# Designing a minibinder against mitochondrial inner membrane protease subunit 2

The target was mitochondrial inner membrane protease subunit 2 from Marchantiales.

Target sequence: MGTPQVILGLLRRFLKGAAVGVAAGITVADRFGSVVRLNGRSMQPTFNPEDSDSPSKDIVVVEKFCLRNFSFTRGDVVAFRSPQDPKEYLVKRLIALQEDWITVPGTYEILQIPKGHCWVEGDNVDVSLDSKEFGPIPIALMRGRVTHVVWPPQRLGPVESKYPTGRVFSGKDGR

Starting binder sequence: QLSEEEKEFELEYLKFSFYYYKWRKRLRESGSSSSSSSSSSFPPFSPKDFPYDPNMTFDDMENDPDGQEFLKYYESKL

Computed backbone of the complex, before any changes:
Amino acid sequence: MGTPQVILGLLRRFLKGAAVGVAAGITVADRFGSVVRLNGRSMQPTFNPEDSDSPSKDIVVVEKFCLRNFSFTRGDVVAFRSPQDPKEYLVKRLIALQEDWITVPGTYEILQIPKGHCWVEGDNVDVSLDSKEFGPIPIALMRGRVTHVVWPPQRLGPVESKYPTGRVFSGKDGR
Amino acid sequence: QLSEEEKEFELEYLKFSFYYYKWRKRLRESGSSSSSSSSSSFPPFSPKDFPYDPNMTFDDMENDPDGQEFLKYYESKL
């Protein structure tokens, strides 16, 4: 018959194993996606519409599976690192992929997106810091794709992909 | 501890962030003093003036006159 101290030691060891499993599970879930609060007006009306004074900000789901093969689609909403602040993330709409041709807003010049780069723009053209200022961004900055609004309840649901009709001239099938 | 892949992504971030720092500084220094009527517009990106060099190395960055100040700023944000 085992002593109570031996049984208690085995139980504590088992509980430590379970706690490690929970921590590992949380880490794996975070690598596949996250839930974030969006600040700012650059994606209006898609996010944070009409309400610059609201204490509530849209809460969205960012999926990270797209990072494995860079499986983004033109018109998706993407999250990437801010070129001004390494700890800030920006959310913008993906307009063009590598080797696409676009007309640069404001200048009407035609640009081919370099390999390994993409072009992003906020839905609110008046207040968006995006590729219209810093140019095509390296795909290495990408952190995920925004898929759903989960707050506020009135706008719960998937984020619509908005193909940038008339802005992008890809080669054959966007190669 | 960063993996090799994470180090490559961080280097790409640093290069682009440094390019953007220099680009904004150049735009400010070359900006017209006569067109300051509205603050809501961003200056348009111009492909002819795009100075980004994807082949820049970390040593190139450290040797640039603005590079050490930029790296100090970047480190302060970590």

All structures and effects on binding described here were computed, not measured.

## The first helix and the long loop

The first mutant was Y13F/S17L/R24T/P43L. In the binder's first helix, Y13 lay against target R81, S82, P83, P86 and L141 and hydrogen-bonded to the S82 backbone. Binder S17 bonded to the target's P83 backbone and R24 formed a salt bridge with its E133, while loop residue P43 grazed its K132 and E133. With these replacements, the starting design, which served as the baseline, was predicted to be by far the better binder. The mutant could not be placed reliably, perhaps because it gave up several polar anchors at once.

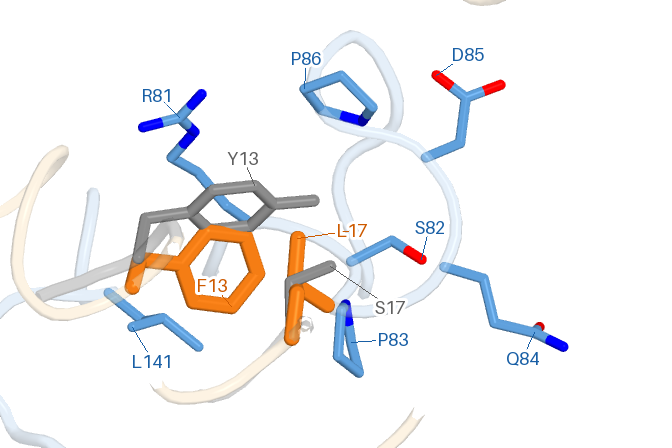
Y13F and S17L overlaid on the earlier pose near target R81–P86 and L141, with old side chains gray, new ones orange and target residues blue. These views use one predicted model apiece and draw its polar contacts as dashes; some don't hold up in repeat predictions, and the text doesn't count them.

Y13F/Y20K/K48R/L78V again replaced Y13, together with Y20, which covered target P83, Q84, E133 and F134 and hydrogen-bonded to E133. Binder K48 brushed target E109, and the terminal L78 met target P86 and the K87 backbone. In the model, the combination seemed highly unfavorable to binding. No dependable pose emerged. Losing the Y13 hydroxyl or the Y20 ring could each have contributed.

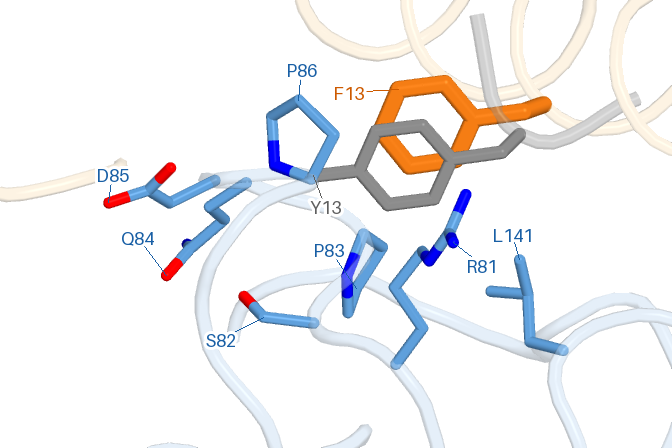
Y13F beside target R81–P86 and L141.

F9Y/Y13W/F45W exchanged aromatic residues for other aromatics. Besides Y13, it replaced F9, which rested on target A140, and loop residue F45, which lay against target W119, K132 and F134–P136. Computationally, the mutant compared favorably with the baseline, and it became the new one. In a shifted pose, Y9 reached target R81, L141 and R143 and bonded to the L141 backbone, W13 kept the bond to target S82, and W45 reached target L111. Larger rings bearing hydrogen-bond donors apparently suited these sites, even though binder R24 lost its salt bridge.

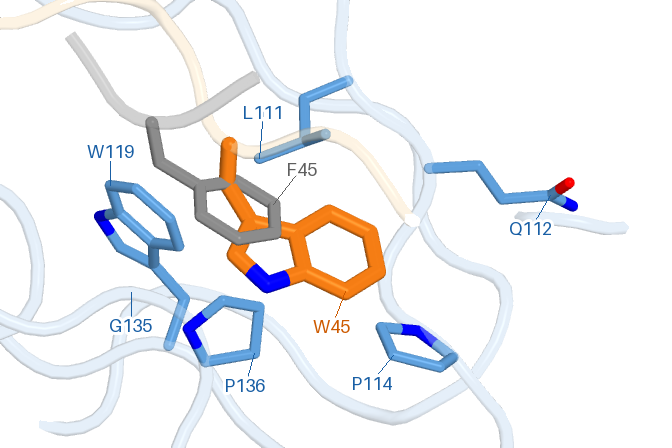
F45W near target L111, W119, G135 and P136, with the old binder laid onto the new pose.

Y20E/K77N removed the ring covering target P83, Q84, E133 and F134, and changed a third-helix lysine that touched target P86 and bonded to the K87 backbone. It made predicted binding much weaker, leaving no trustworthy pose. A glutamate at position 20 would offer little nonpolar surface and might repel target E133.

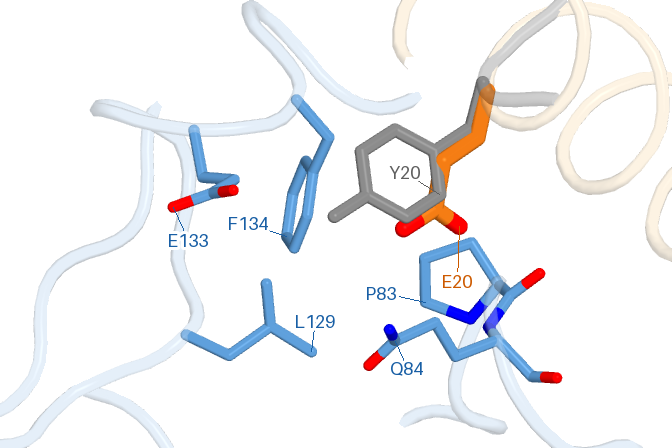
Y20E overlaid on the earlier pose near target P83, Q84, L129, E133 and F134.

The binder was next altered by Y9L/F16I/F42H/P44Y. Y9 held the target's L141 backbone, and F16 sat among target P83, F134, P136–P138 and L141, whereas F42 and P44 only skimmed target E133 and T107, respectively. The modelled grip loosened greatly, and the binder's position became uncertain. Aliphatic side chains at 9 and 16 may have been poor substitutes for broad rings.

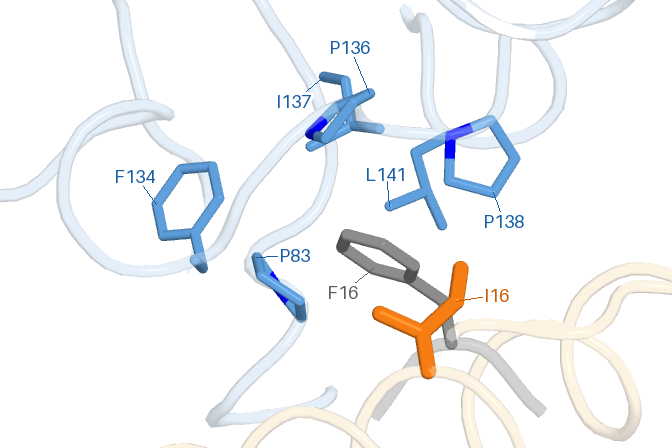
F16I among target P83, F134, P136–P138 and L141.

E10D/Y19D/S39A changed E10, the salt-bridge partner of target R81, and Y19, which bonded to the target's F134 backbone. Loop residue S39 had no lasting contact. After these replacements, the binder was expected to hold on far more loosely than the baseline. No reliable complex was found. Aspartate at 10 might fall short of the arginine, and aspartates generally destabilize the middle of a helix.

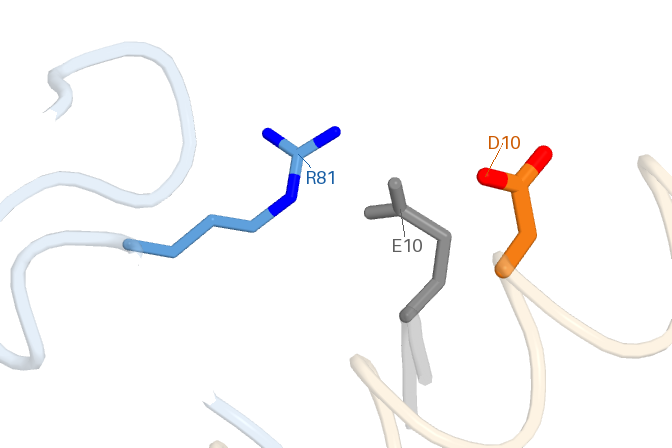
E10D beside target R81.

## Helical contacts near target L141, E133 and P86

Y9F/Y73F removed the hydroxyls of Y9, bonded to the target's L141 backbone, and Y73, which grazed target Q84. With this pair, the baseline was predicted to remain the better binder. The pose shifted, and F9 touched target R81, A140, L141 and R143 but made no hydrogen bond. Since F73 still only grazed Q84, that lost bond was the likelier cause.

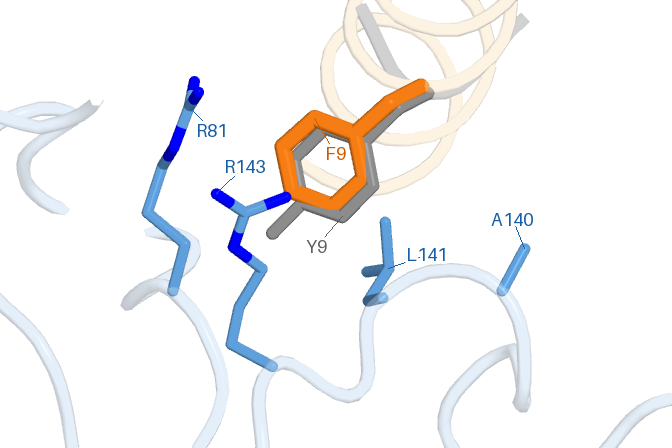
Y9F near target R81, A140, L141 and R143, with the old binder laid onto the new pose.

In K15R/W23R/S39P/K77L, binder K15 and S39 had no stable partners, W23 only brushed target E133, and K77 lay on target P86. The combination appeared favorable to binding in the model and was carried forward. R23 formed a salt bridge with target E133, P39 settled against target L129 and E133, and L77 preserved the lysine's contacts, while R15 stayed free. Binder W45 and P47 also reached target V104. Charge pairing and added nonpolar contact both plausibly helped, although neither was tested alone.

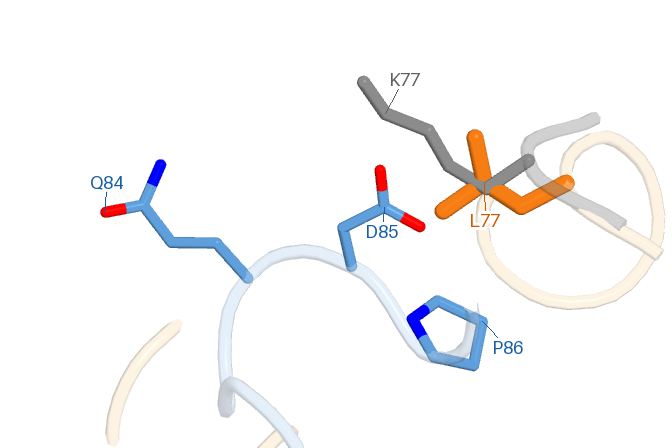
K77L beside target Q84, D85 and P86.

R23W/R24H/K48N/L78F replaced R23 and K48, which formed salt bridges with target E133 and E109, respectively. Binder R24 lightly touched target P83 and Q84, and L78 rested on P86. Computationally, this mutant bound very poorly compared with the baseline. The pose moved and both salt bridges vanished: W23 and H24 merely grazed target E133, and N48 lost contact. As F78 still met target P86, the missing positive charges were the more evident explanation.

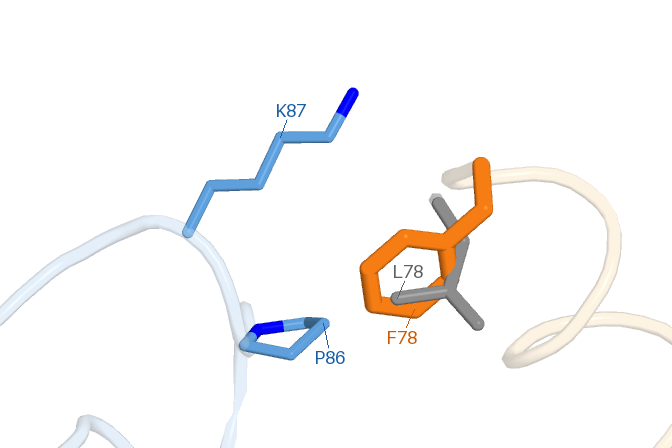
L78F near target P86 and K87, with the old binder laid onto the new pose.

Y20V/P47A shrank Y20, now spanning target P83, Q84, L129, E133 and F134, and P47, which sat against target V104, E109 and L111. It weakened predicted binding. V20 retained only target P83 and F134, with no hydrogen bond to E133, and A47 scarcely reached its partners. Both side chains were probably too small to cover their surfaces.

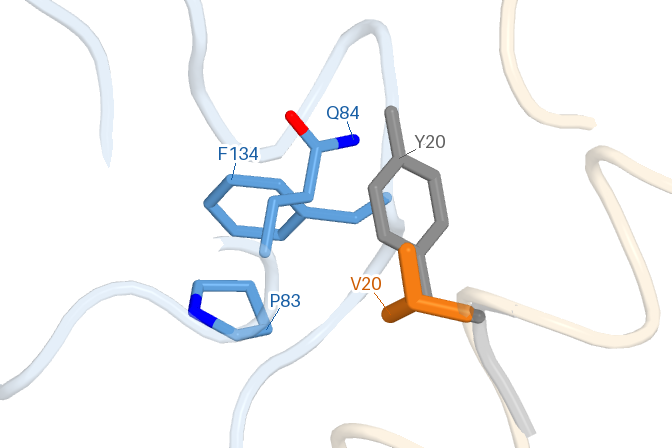
Y20V near target P83, Q84 and F134, with the old binder laid onto the new pose.

The binder was then altered by S33I/Y74I, at a loop serine without steady contacts and a third-helix tyrosine lying on target P86. Its computed grip stayed about the same, and the baseline was retained. I33 found no partner and I74 still touched target P86, suggesting that this contact did not require a ring.

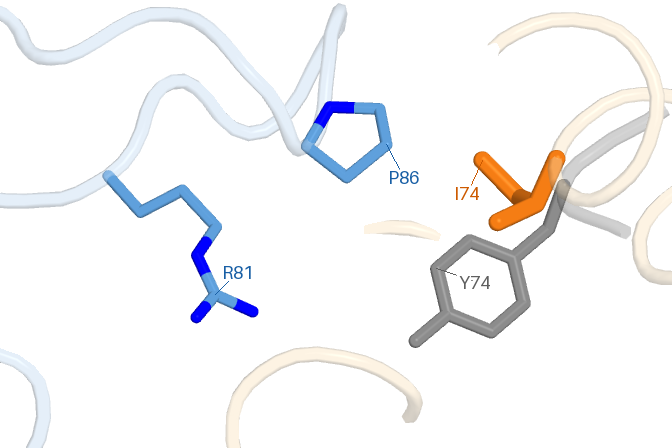
Y74I near target R81 and P86.

P44D/L78Y changed the loop proline resting on target G106 and the terminal leucine on target P86. Afterward, the binder was predicted to hold on more loosely than the baseline. Y78 kept its contact, but D44 had none, the pose shifted, and neighboring W45 lost its backbone bond to target K132. The proline may have helped hold the loop in shape.

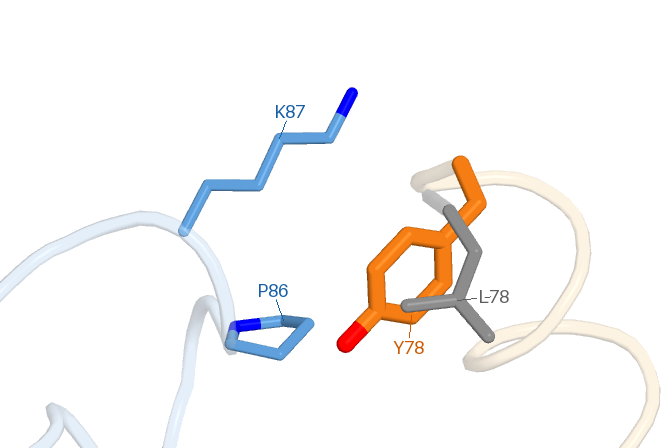
L78Y beside target P86 and K87.

Y9F/S17T/Y19T/Y73W replaced Y9, S17 and Y19, which hydrogen-bonded to the backbone of target L141, P83 and F134, respectively, along with Y73 at the edge of target Q84. The baseline was again predicted to outperform the mutant. All of those bonds disappeared, and T19 lost contact altogether. W73 gained purchase on target Q84 and P86, but apparently too little to compensate.

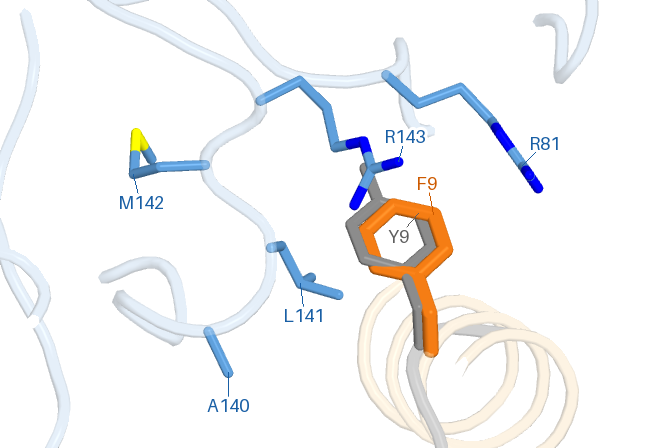
Y9F beside target R81 and A140–R143.

## The surface around target P136 and P138

E12Q/F16L/S40E/Y52K involved several neighbors of target P138. Binder E12 also touched target L141, Y52 also touched H117, and F16 filled the nonpolar patch extending to P83 and F134. S40 had no steady partner. The set seemed strongly unfavorable to modelled binding and gave no credible pose. Leucine, like isoleucine before it, may have filled the F16 site poorly, though the Y52 ring was lost too.

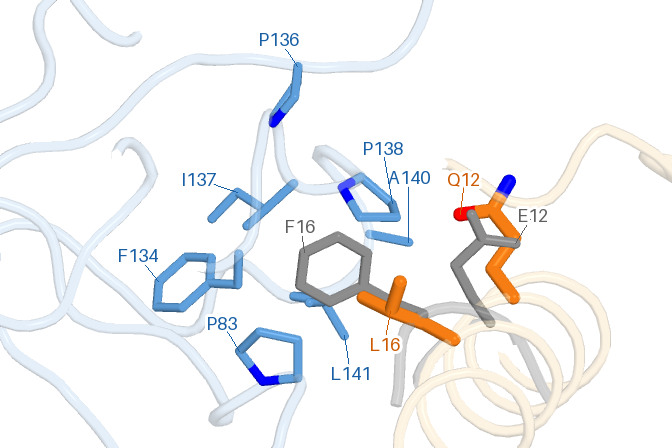
F16L and E12Q near target P83, F134, P136–P138, A140 and L141.

W45F/P47M/F50N/Y52S reworked the binder's loop. W45 spread across target V104, L111, W119 and E133–P136, with P47 beside it on V104, E109 and L111. F50 touched target P114 and P136, and Y52 touched H117 and P138. Computationally, the mutant bound less well than the baseline. In a shifted pose, F45 covered less of the target, M47 kept only target L111, and N50 and S52 made no lasting contact. The combined loss of nonpolar contact probably accounted for the decline.

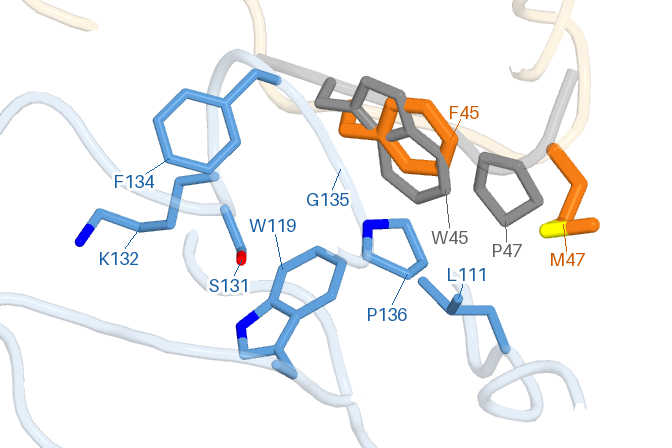
W45F and P47M near target L111, W119, S131, K132 and F134–P136.

Y9H/F16R/P44A/L77T changed the binder's rings at target L141 and in the adjoining nonpolar patch, as well as its contacts with target G106 and P86. It made predicted binding far weaker, and the complex could not be modelled with confidence. Burying a charged arginine at position 16 would likely be costly, although the other replacements may have shared the blame.

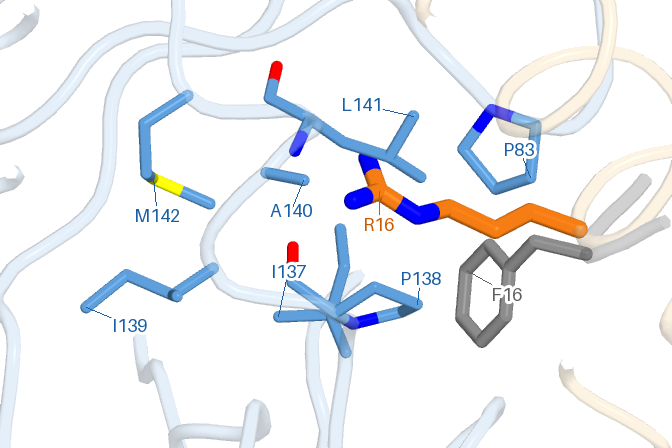
F16R overlaid on the earlier pose near target P83 and I137–M142.

F50A/Y74I altered the binder by trimming the ring on target P114 and P136 and replacing the tyrosine on target P86. The modelled grip tightened, and this mutant became the baseline. A50 made no steady contact, while I74 now met L10 in the target's N-terminal helix. Because Y74I had earlier stayed on P86 in a neutral mutant, removing F50 may have allowed a different arrangement, but the contacts alone did not establish this.

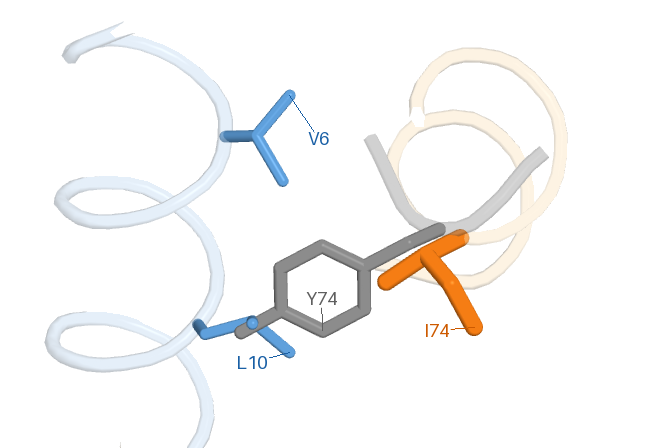
Y74I near target V6 and L10, with the old binder laid onto the new pose.

E12A/K48M removed charged side chains: E12 lay along target P138 and L141, and K48 formed a salt bridge with target E109. After the change, the binder was expected to hold on less tightly than the baseline. A12 only grazed target L141, M48 lost contact, and binder P47 slipped off target V104 and E109. As with K48N, the lysine's charge may have been needed to secure this edge of the loop.

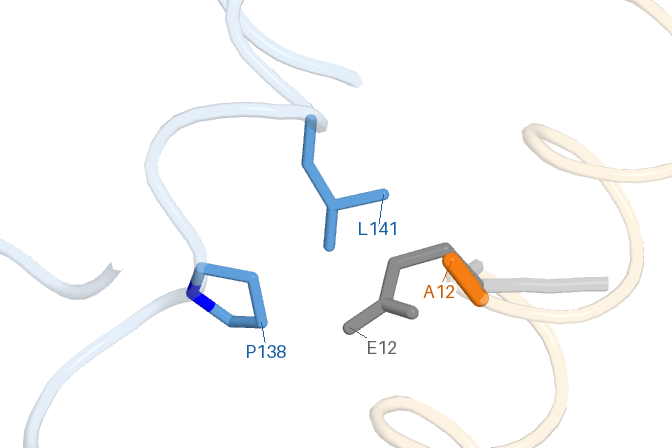
E12A beside target P138 and L141.

## What the target asks of a binder

The best design combined F9Y/Y13W/F45W, K15R/W23R/S39P/K77L and F50A/Y74I. It was predicted to bind far better than the starting design, with a confidently modelled interface.

Final binder sequence: QLSEEEKEYELEWLRFSFYYYKRRKRLRESGSSSSSSSPSSFPPWSPKDAPYDPNMTFDDMENDPDGQEFLKYIESLL

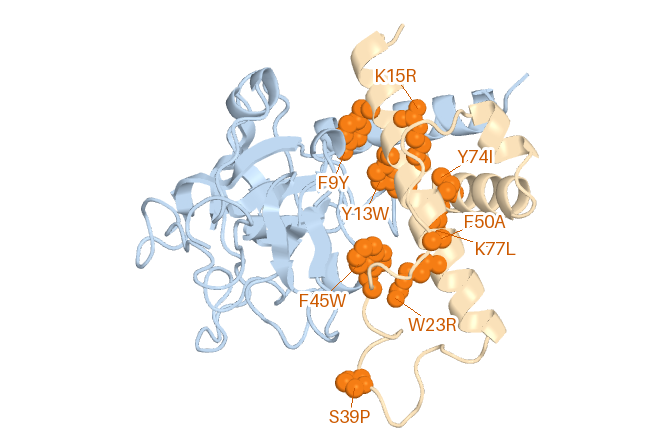
The final complex, with the target pale blue, the binder pale orange and side chains that differ from the start shown as orange spheres.

The predictions favored an aromatic face on the binder's first helix: Y9 bonding to the target's L141 backbone, W13 over target R81–P83 and P86, F16 in the patch around target F134 and P138, and Y20 between target P83 and E133. In the loop, they favored a large W45 against target L111, W119 and P136, flanked by prolines at 44 and 47. Since replacements always came in groups, these preferences remain inferences.

Around that core, the predictions favored binder E10 opposite target R81, R23 near target E133, K48 opposite target E109, and a small hydrogen-bond donor, S17, at the target's P83 backbone. Aliphatic residues at binder positions 74, 77 and 78 suited target L10 and P86, and the ring at binder position 50 was dispensable. The changes to avoid, according to the models, were removing the hydroxyl at 9, putting smaller or charged side chains at 16 or 20, and stripping the positive charges that face the target's glutamates.